# Notebook: a minibinder against a DUF2087 domain-containing protein

The target is a DUF2087 domain-containing protein from Planctomycetota; the sequence used may be one domain of it. The binder is a 73-residue minibinder. Structures and outcomes here are all computed, not measured: each reported effect rests on how a structure prediction model scores the interface.

Target sequence: MAAGRDSVQIKRIRNEVLVALRTVYPAAMQADQIMRSLLPLFPTLEFDAFRRDLHYLLEKGYLLRVVSEHEADERLTAWRRRWFRLSVTGMEIADELITDPALSDS

Starting design: MSDYRRAEDEVLAEVRRRLGDAGAEQARRALRLFFYGEDDEEFSFDSSVFPDAATLRRILLAAAALYRRFQNR

In silico complex, binder last:
């Protein structure tokens, strides 16, 4: 598999998720709205691929899931409706991307 | 008035000032897709009227930030 080309696109998408969430920080955004904010730049992005990018950012500790008191069982909430915000680590990374746009391309 | 409508109205007023009525109309369509659309719906816009994808994205994110602010009242 030619990972270089795929990994550049994946990195750009992941960085733009962080930038989107930095814009609304400290508030959260729903996953479907985060993805829609990416569609002007990545018009062929589909939710299944995007969900894997969210999962990666969660595993890295850059995102936090926000669960409301009204969710009876957080495991039952569809991924599209889940709310996420930046962790402190994620915010620091997003600030570096905004300050030095060359890092978001690499 | 819903919090989405308030966020839309504030952002569209600024877009109309900067990009005119045609730009505001395209932004309104994009904001409706952003807040209410399905994930598989495509964004489309006329680049002769609306400047670029990055500007559209900034408009969407500005609306999202206003919506969250209105919710937290």
């Amino acid at each position: 598999m030619a990972a270089g080309r795929d990994s550049v696109q994946i990195k750009r998408i992941r960085n733009e998720v962080l930038v989107a969430l930095r814009t609304v920080y400290p508030a959260a955004m729903q996953a479907d709205q985060i993805m829609r904010s990416l569609l002007p730049l990545f018009p062929t992005l589909e939710f299944d691929a995007f969900r894997r990018d969210l999962h990666y950012l969660l595993e890295k500790g850059y995102l936090l899931r926000v669960v409301s008191e009204h969710e009876a069982d957080e495991r039952l909430t569809a991924w599209r409706r889940r709310w996420f915000r930046l962790s402190v680590t994620g915010m620091e990374i997003a600030d570096e991307l905004i300050t030095d746009p060359a890092l978001s391309d690499s | 008035m819903s919090d989405y409508r308030r966020a839309e109205d504030e952002v569209l007023a600024e877009v109309r000032r900067r990009l005119g009525d045609a730009g505001a109309e395209q932004a309104r369509r994009a904001l409706r897709l952003f807040f209410y659309g399905e994930d598989d719906e495509e964004f489309s816009f006329d680049s002769s009227v609306f400047p670029d994808a990055a500007t559209l994205r900034r408009i969407l994110l500005a609306a999202a930030a206003l919506y969250r602010r209105f919710q937290n009242r």

In the starting model, the binder uses its second and third helices and the loop between them. On helix 2, F34 lies against target residues Q33, R36 and S37, and its backbone hydrogen-bonds to R36. In the loop, the backbone of G37 also bonds to R36, F43 rests on R36 and L39, and D39 sits near the target's D32, a pairing of like charges. On helix 3, A53, L56 and L60 touch the target's P40, while L61 reaches A20, T23, M29 and S37. R57 forms a salt bridge with E16 and hydrogen-bonds to the backbone of E16 and S37. R68 lies against A27 and W83 and bonds to the backbone of A28. From helix 1, Y4 hydrogen-bonds to Q33.

Each variant is built on the parent, meaning the best design so far, and is compared with it.

## 1. F45Y

The mutation F45Y gives a variant that is superior by the score, so it becomes the parent. Position 45 is in the loop between helices 2 and 3. Neither the old phenylalanine nor the new tyrosine keeps a lasting contact with the target. The swap adds a hydroxyl to an aromatic ring, but the contacts don't explain the gain.

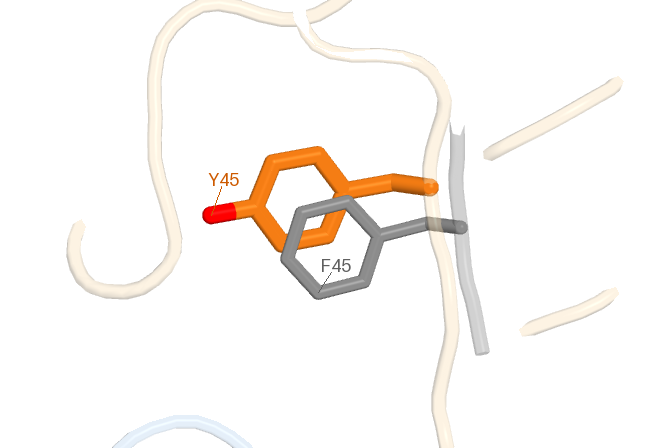
Close-up of F45Y, with the old side chain in gray and the new one in orange; no target residue, which would be blue, is close enough to be drawn. Each close-up shows one of several predicted models, with close polar atoms joined by dashes; the text follows the consensus of the predictions, so the two can differ.

## 2. R57S

With R57S, predicted affinity decreases greatly, and the parent stays. In the parent, R57 on helix 3 forms a salt bridge with the target's E16, hydrogen-bonds to the backbone of E16 and S37, and lies along P40 and L41. With serine, the model no longer settles on a confident placement, so no new contacts can be read. Serine is short and uncharged, so it probably cannot replace the arginine's reach or its charge pairing with E16.

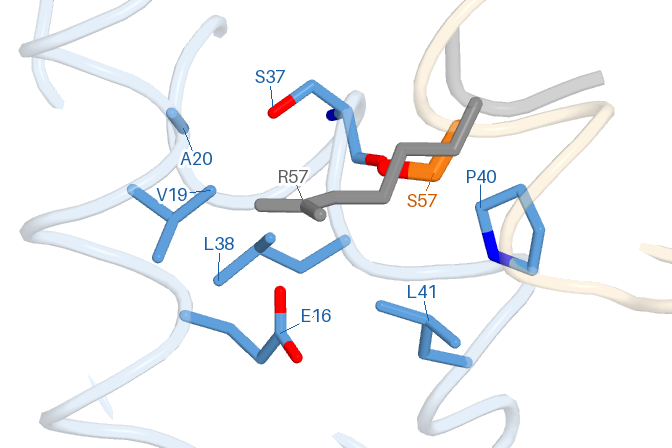
Close-up of R57S, with target residues E16, V19, A20, S37, L38, P40 and L41.

## 3. F34H

F34H is predicted to bind far more weakly than the parent, which is kept. F34, on helix 2, presses its ring against the target's M29, Q33, R36 and S37, while its backbone hydrogen-bonds to R36. The histidine variant has no reliable predicted pose. Histidine is also aromatic, but it is smaller and more polar, which likely suits this contact less well.

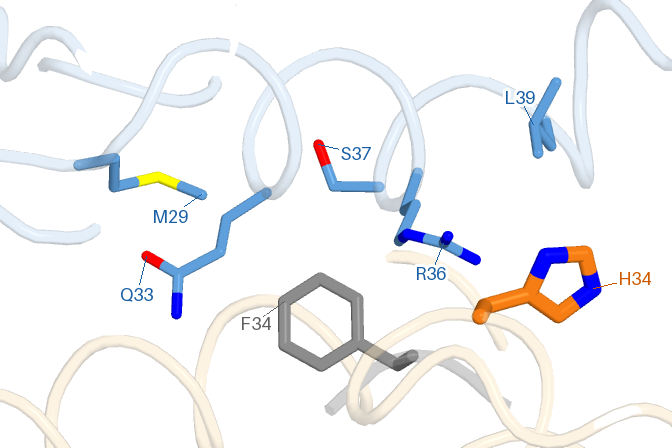
Close-up of F34H, with target residues M29, Q33, R36, S37 and L39.

## 4. A53E

The variant carrying A53E is inferior by a wide margin, so the parent is unchanged. A53 is on helix 3, where its small side chain rests on the target's P40. Once glutamate takes its place, the predicted complex loses its confident arrangement. A plausible reason is that a longer, charged side chain fits poorly against a nonpolar proline.

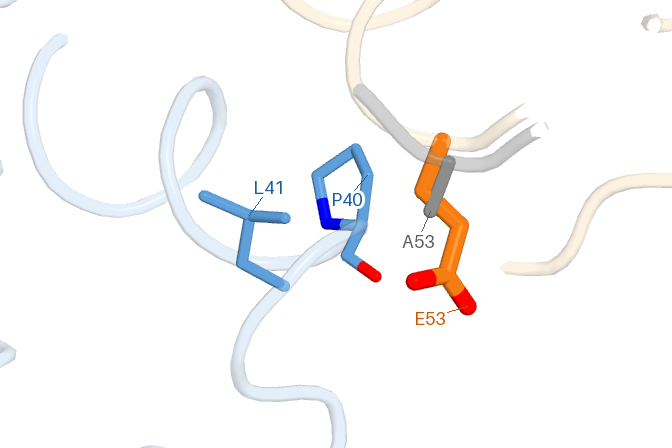
Close-up of A53E, with target residues P40 and L41.

## 5. L33F

L33F is superior by the score and becomes the parent. Position 33 is on helix 2, next to F34. The leucine only grazes the target's R36. The phenylalanine lies against both R36 and L39, and its backbone now hydrogen-bonds to R36.

The loop changes as well: D39 forms a salt bridge with the target's R81, though it is still near D32, and D40 forms one with R80. On helix 3, R57 gives up its packing on S37, and L61 loses M29 and S37. The larger aromatic side chain probably helps by covering more of R36 and L39, but the new salt bridges may contribute too.

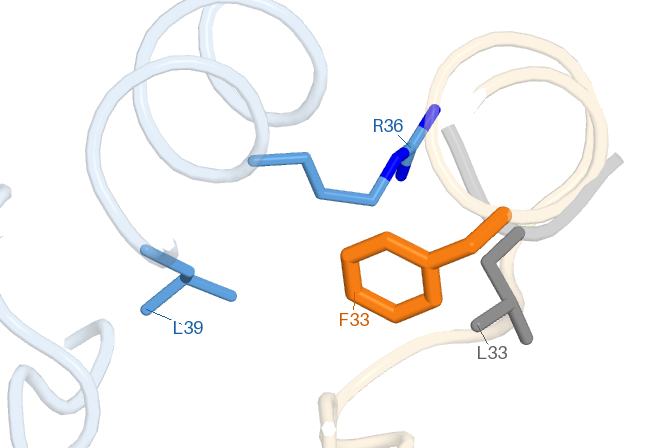
Close-up of L33F, with target residues R36 and L39.

## 6. L61H

Predicted affinity drops sharply with L61H, and the parent carries on. L61 is on helix 3, where it nestles against the target's A20 and T23. With histidine there, the model offers no dependable pose. The likely problem is polarity, since histidine is less suited than leucine to a mostly nonpolar contact.

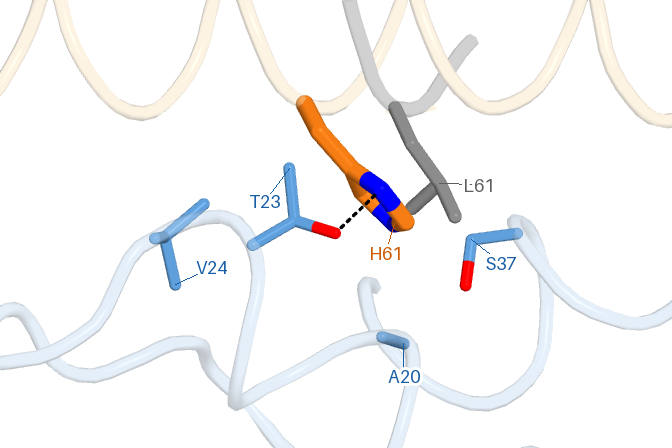
Close-up of L61H, with target residues A20, T23, V24 and S37.

## 7. L56I

By the score, L56I is inferior to the parent, plainly but not drastically, and is not carried forward. L56 sits on helix 3 against the target's P40, and isoleucine touches the same proline. The two side chains are equally greasy and similar in size, so the difference may lie in their shape; the listed contacts don't settle it.

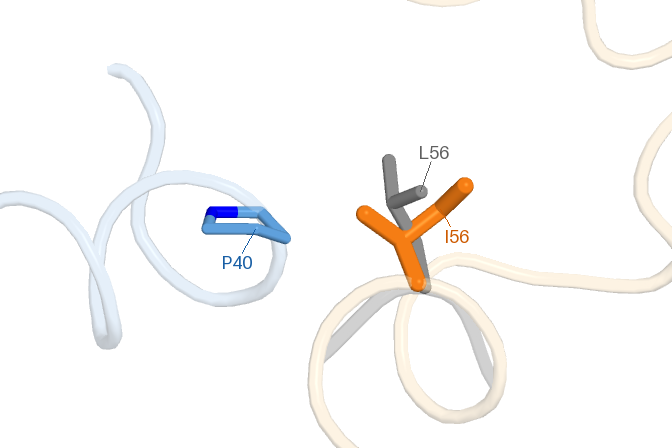
Close-up of L56I, with target residue P40.

## 8. D39Y

D39Y is predicted to bind much more weakly, and the parent remains. In the parent, the loop residue D39 forms a salt bridge with the target's R81 and lies against R80, despite the like charge of D32 nearby. Tyrosine holds no lasting contact with the target.

The damage spreads: G37 loses its backbone hydrogen bond to R36, D40 its salt bridge with R80, and F43 its contact with L39. Tyrosine has no negative charge to offer the two arginines, which probably outweighs any relief from moving a charge away from D32.

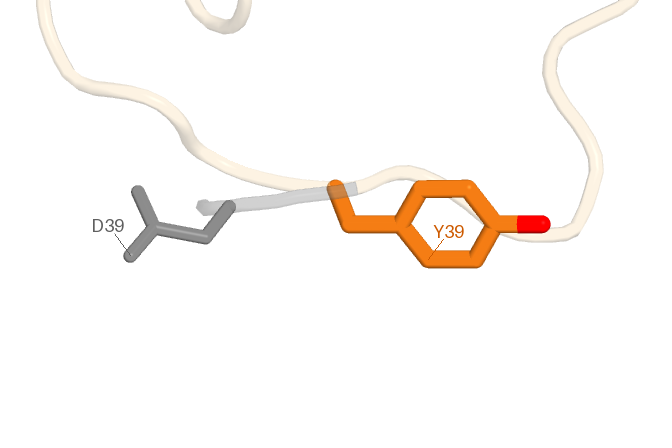
Close-up of D39Y, with the old binder laid onto the new pose; no target residue is close enough to be drawn.

## 9. A53G

Here helix 3 position 53 changes again, this time by A53G. The variant is predicted to bind more tightly than the parent and replaces it. The alanine rests on the target's P40; the glycine, with no side chain beyond a hydrogen, makes only light contact with P40 and L41. The gain therefore comes without added contact at this position. Perhaps the smaller residue eases a tight fit, though the contacts do not show this directly.

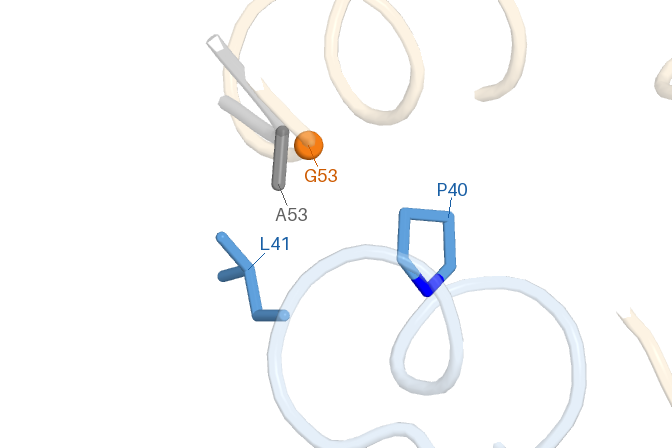
Close-up of A53G, with target residues P40 and L41.

## 10. F34V

The F34V variant is far inferior by the score, so the parent is retained. Valine still touches the target's R36 and S37, but the contacts F34 made with M29 and Q33 are gone, as is its backbone hydrogen bond to R36. In the loop, G37 loses its own backbone bond to R36, and D39 moves away from both D32 and R80. Valine is nonpolar like phenylalanine, so the loss is more likely one of size and aromatic surface.

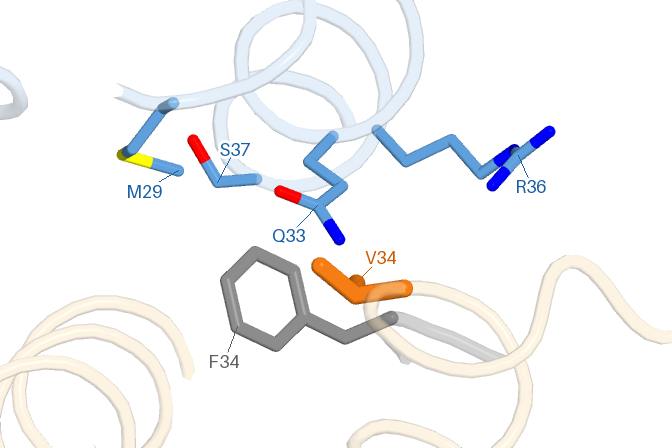
Close-up of F34V, with target residues M29, Q33, R36 and S37.

## 11. R68L

R68L lowers predicted affinity plainly, and the parent stands. R68 is on helix 3, lying against the target's V24 and A27 and hydrogen-bonding to the backbone of A28. Leucine keeps the contacts with V24 and A27 but has no polar group with which to make the bond to A28. That lost bond is the likely cost.

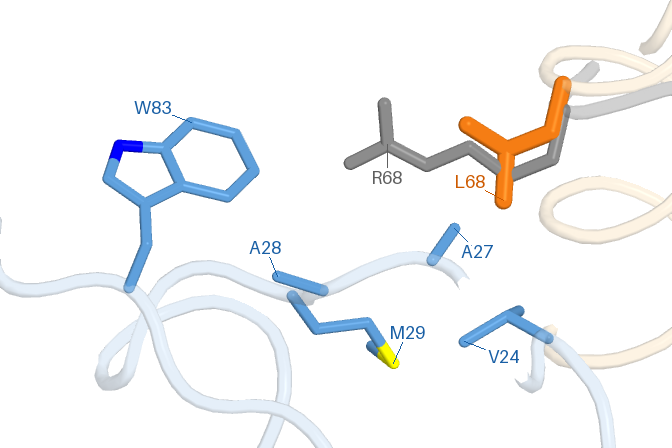
Close-up of R68L, with target residues V24, A27, A28, M29 and W83.

## 12. F34Q

With F34Q, the variant is predicted to bind far more weakly, and the parent is unchanged. The phenylalanine's contacts with M29, Q33, R36 and S37, and its backbone bond to R36, have no readable counterpart, because the glutamine variant yields no trustworthy pose. Glutamine is polar and lacks a ring, so it probably cannot supply the broad nonpolar surface that F34 provides.

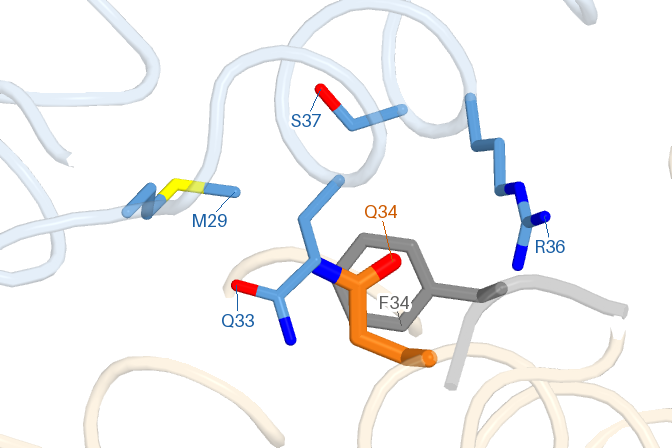
Close-up of F34Q, with target residues M29, Q33, R36 and S37.

## 13. D40P

D40P is heavily inferior by the score, leaving the parent in place. D40 is in the loop, where it forms a salt bridge with the target's R80. Proline has no charge and makes no lasting contact. Nearby, G37 loses its backbone bond to R36, and D39 loses its closeness to D32 and its packing on R80. Removing the charge that pairs with R80 is a likely part of the cost; proline's rigidity may also disturb the loop.

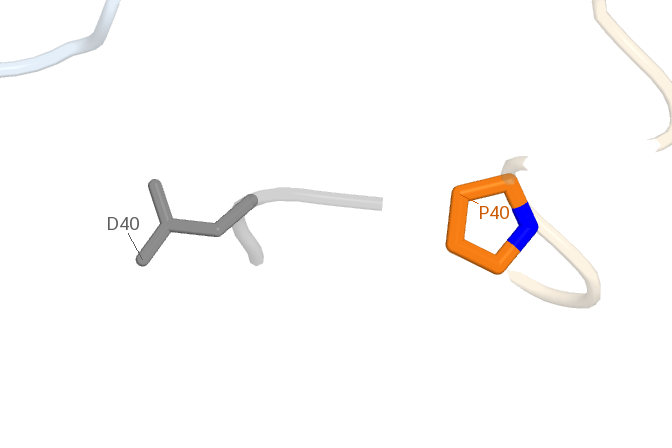
Close-up of D40P, with the old binder laid onto the new pose; no target residue is close enough to be drawn.

## 14. G53E

Predicted affinity falls steeply with G53E, so glycine stays at position 53. Glutamate actually touches the target's P40 more firmly than glycine does, yet D40 loses its salt bridge with R80 in the loop. More contact is evidently not enough here. As with alanine as the starting point, a bulky, charged side chain seems a poor match for this nonpolar spot.

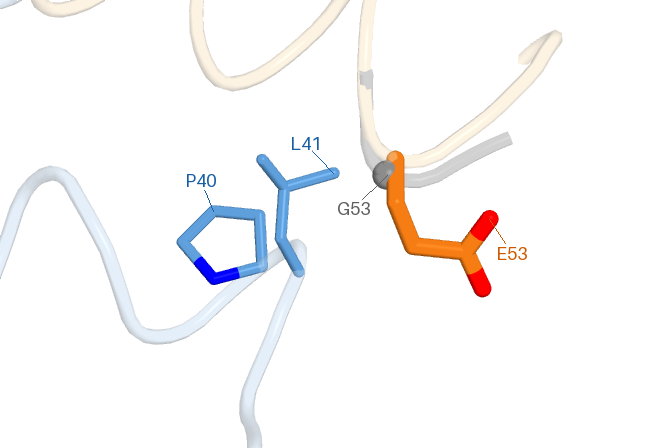
Close-up of G53E, with target residues P40 and L41.

## 15. L60F

L60F scores about level with the parent, which is kept. L60, on helix 3, lightly touches the target's R36, S37 and P40. Phenylalanine makes a firmer contact, but with P40 alone. The firmer contact and the narrower reach may roughly cancel.

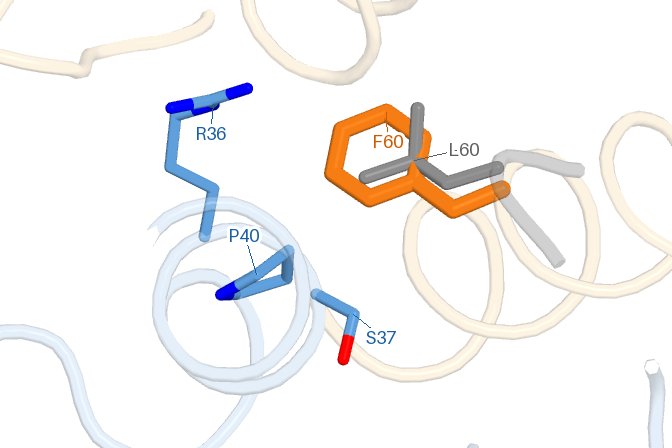
Close-up of L60F, with target residues R36, S37 and P40.

## 16. Y36F

The Y36F variant is superior by the score and becomes the parent. Position 36 is at the end of helix 2, and both tyrosine and phenylalanine only skim the target's R36. The mutation removes a hydroxyl and leaves the ring, but the unchanged contact offers no explanation for the gain.

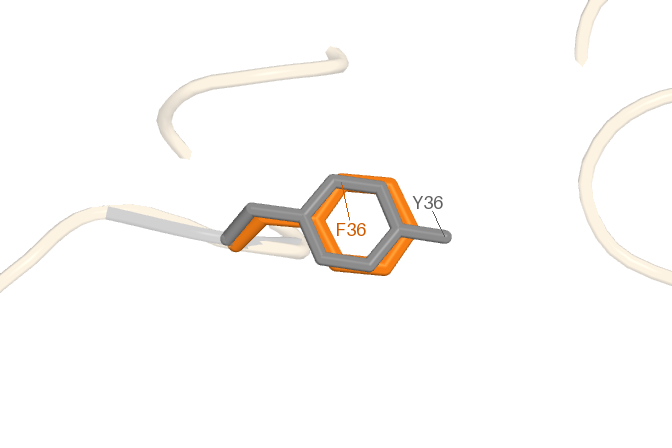
Close-up of Y36F; no target residue is close enough to be drawn.

## The final design

The overall best is the last parent, which carries F45Y, L33F, A53G and Y36F. It is predicted to bind far more tightly than the starting design, with a confident modelled interface.

Final design: MSDYRRAEDEVLAEVRRRLGDAGAEQARRALRFFFFGEDDEEFSYDSSVFPDGATLRRILLAAAALYRRFQNR

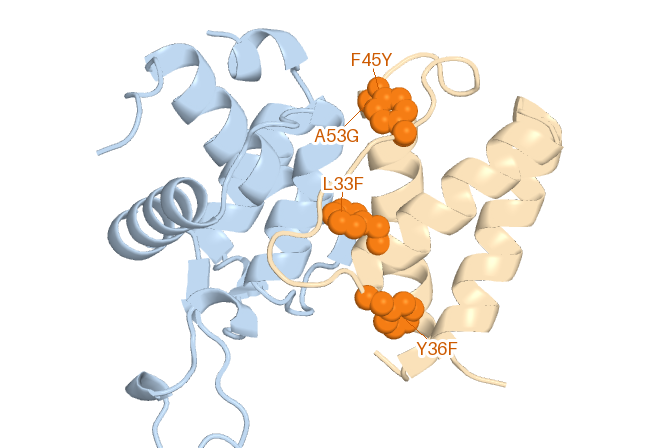
The whole final complex, with the target in pale blue, the binder in pale orange, and the side chains that differ from the start as orange spheres.

## What this target wants from a binder

The predictions favor a large, nonpolar aromatic at position 34, against the target's Q33, R36 and S37: histidine, valine and glutamine all do far worse there. Phenylalanine is also favored over leucine at position 33, beside R36 and L39.

In the loop, the predictions favor keeping the acids D39 and D40 facing R81 and R80. Tyrosine at 39 and proline at 40 are each costly, although D39 also sits near the target's D32.

On helix 3, R57 is best kept as a long, positive side chain that can reach E16 and the backbone of S37; serine fails badly in the model. R68 is favored over leucine, probably for its bond to the backbone of A28. Leucine is preferred to histidine at 61, beside A20 and T23, and modestly to isoleucine at 56, on P40. Position 60 tolerates either leucine or phenylalanine.

Position 53, near P40 and L41, favors the smallest residue: glycine over alanine, with glutamate far behind both. The thing to avoid there is bulk with charge, even when it adds contact.

The gains from F45Y and Y36F remain unexplained by the contacts, so they are better treated as observations about this design than as general rules.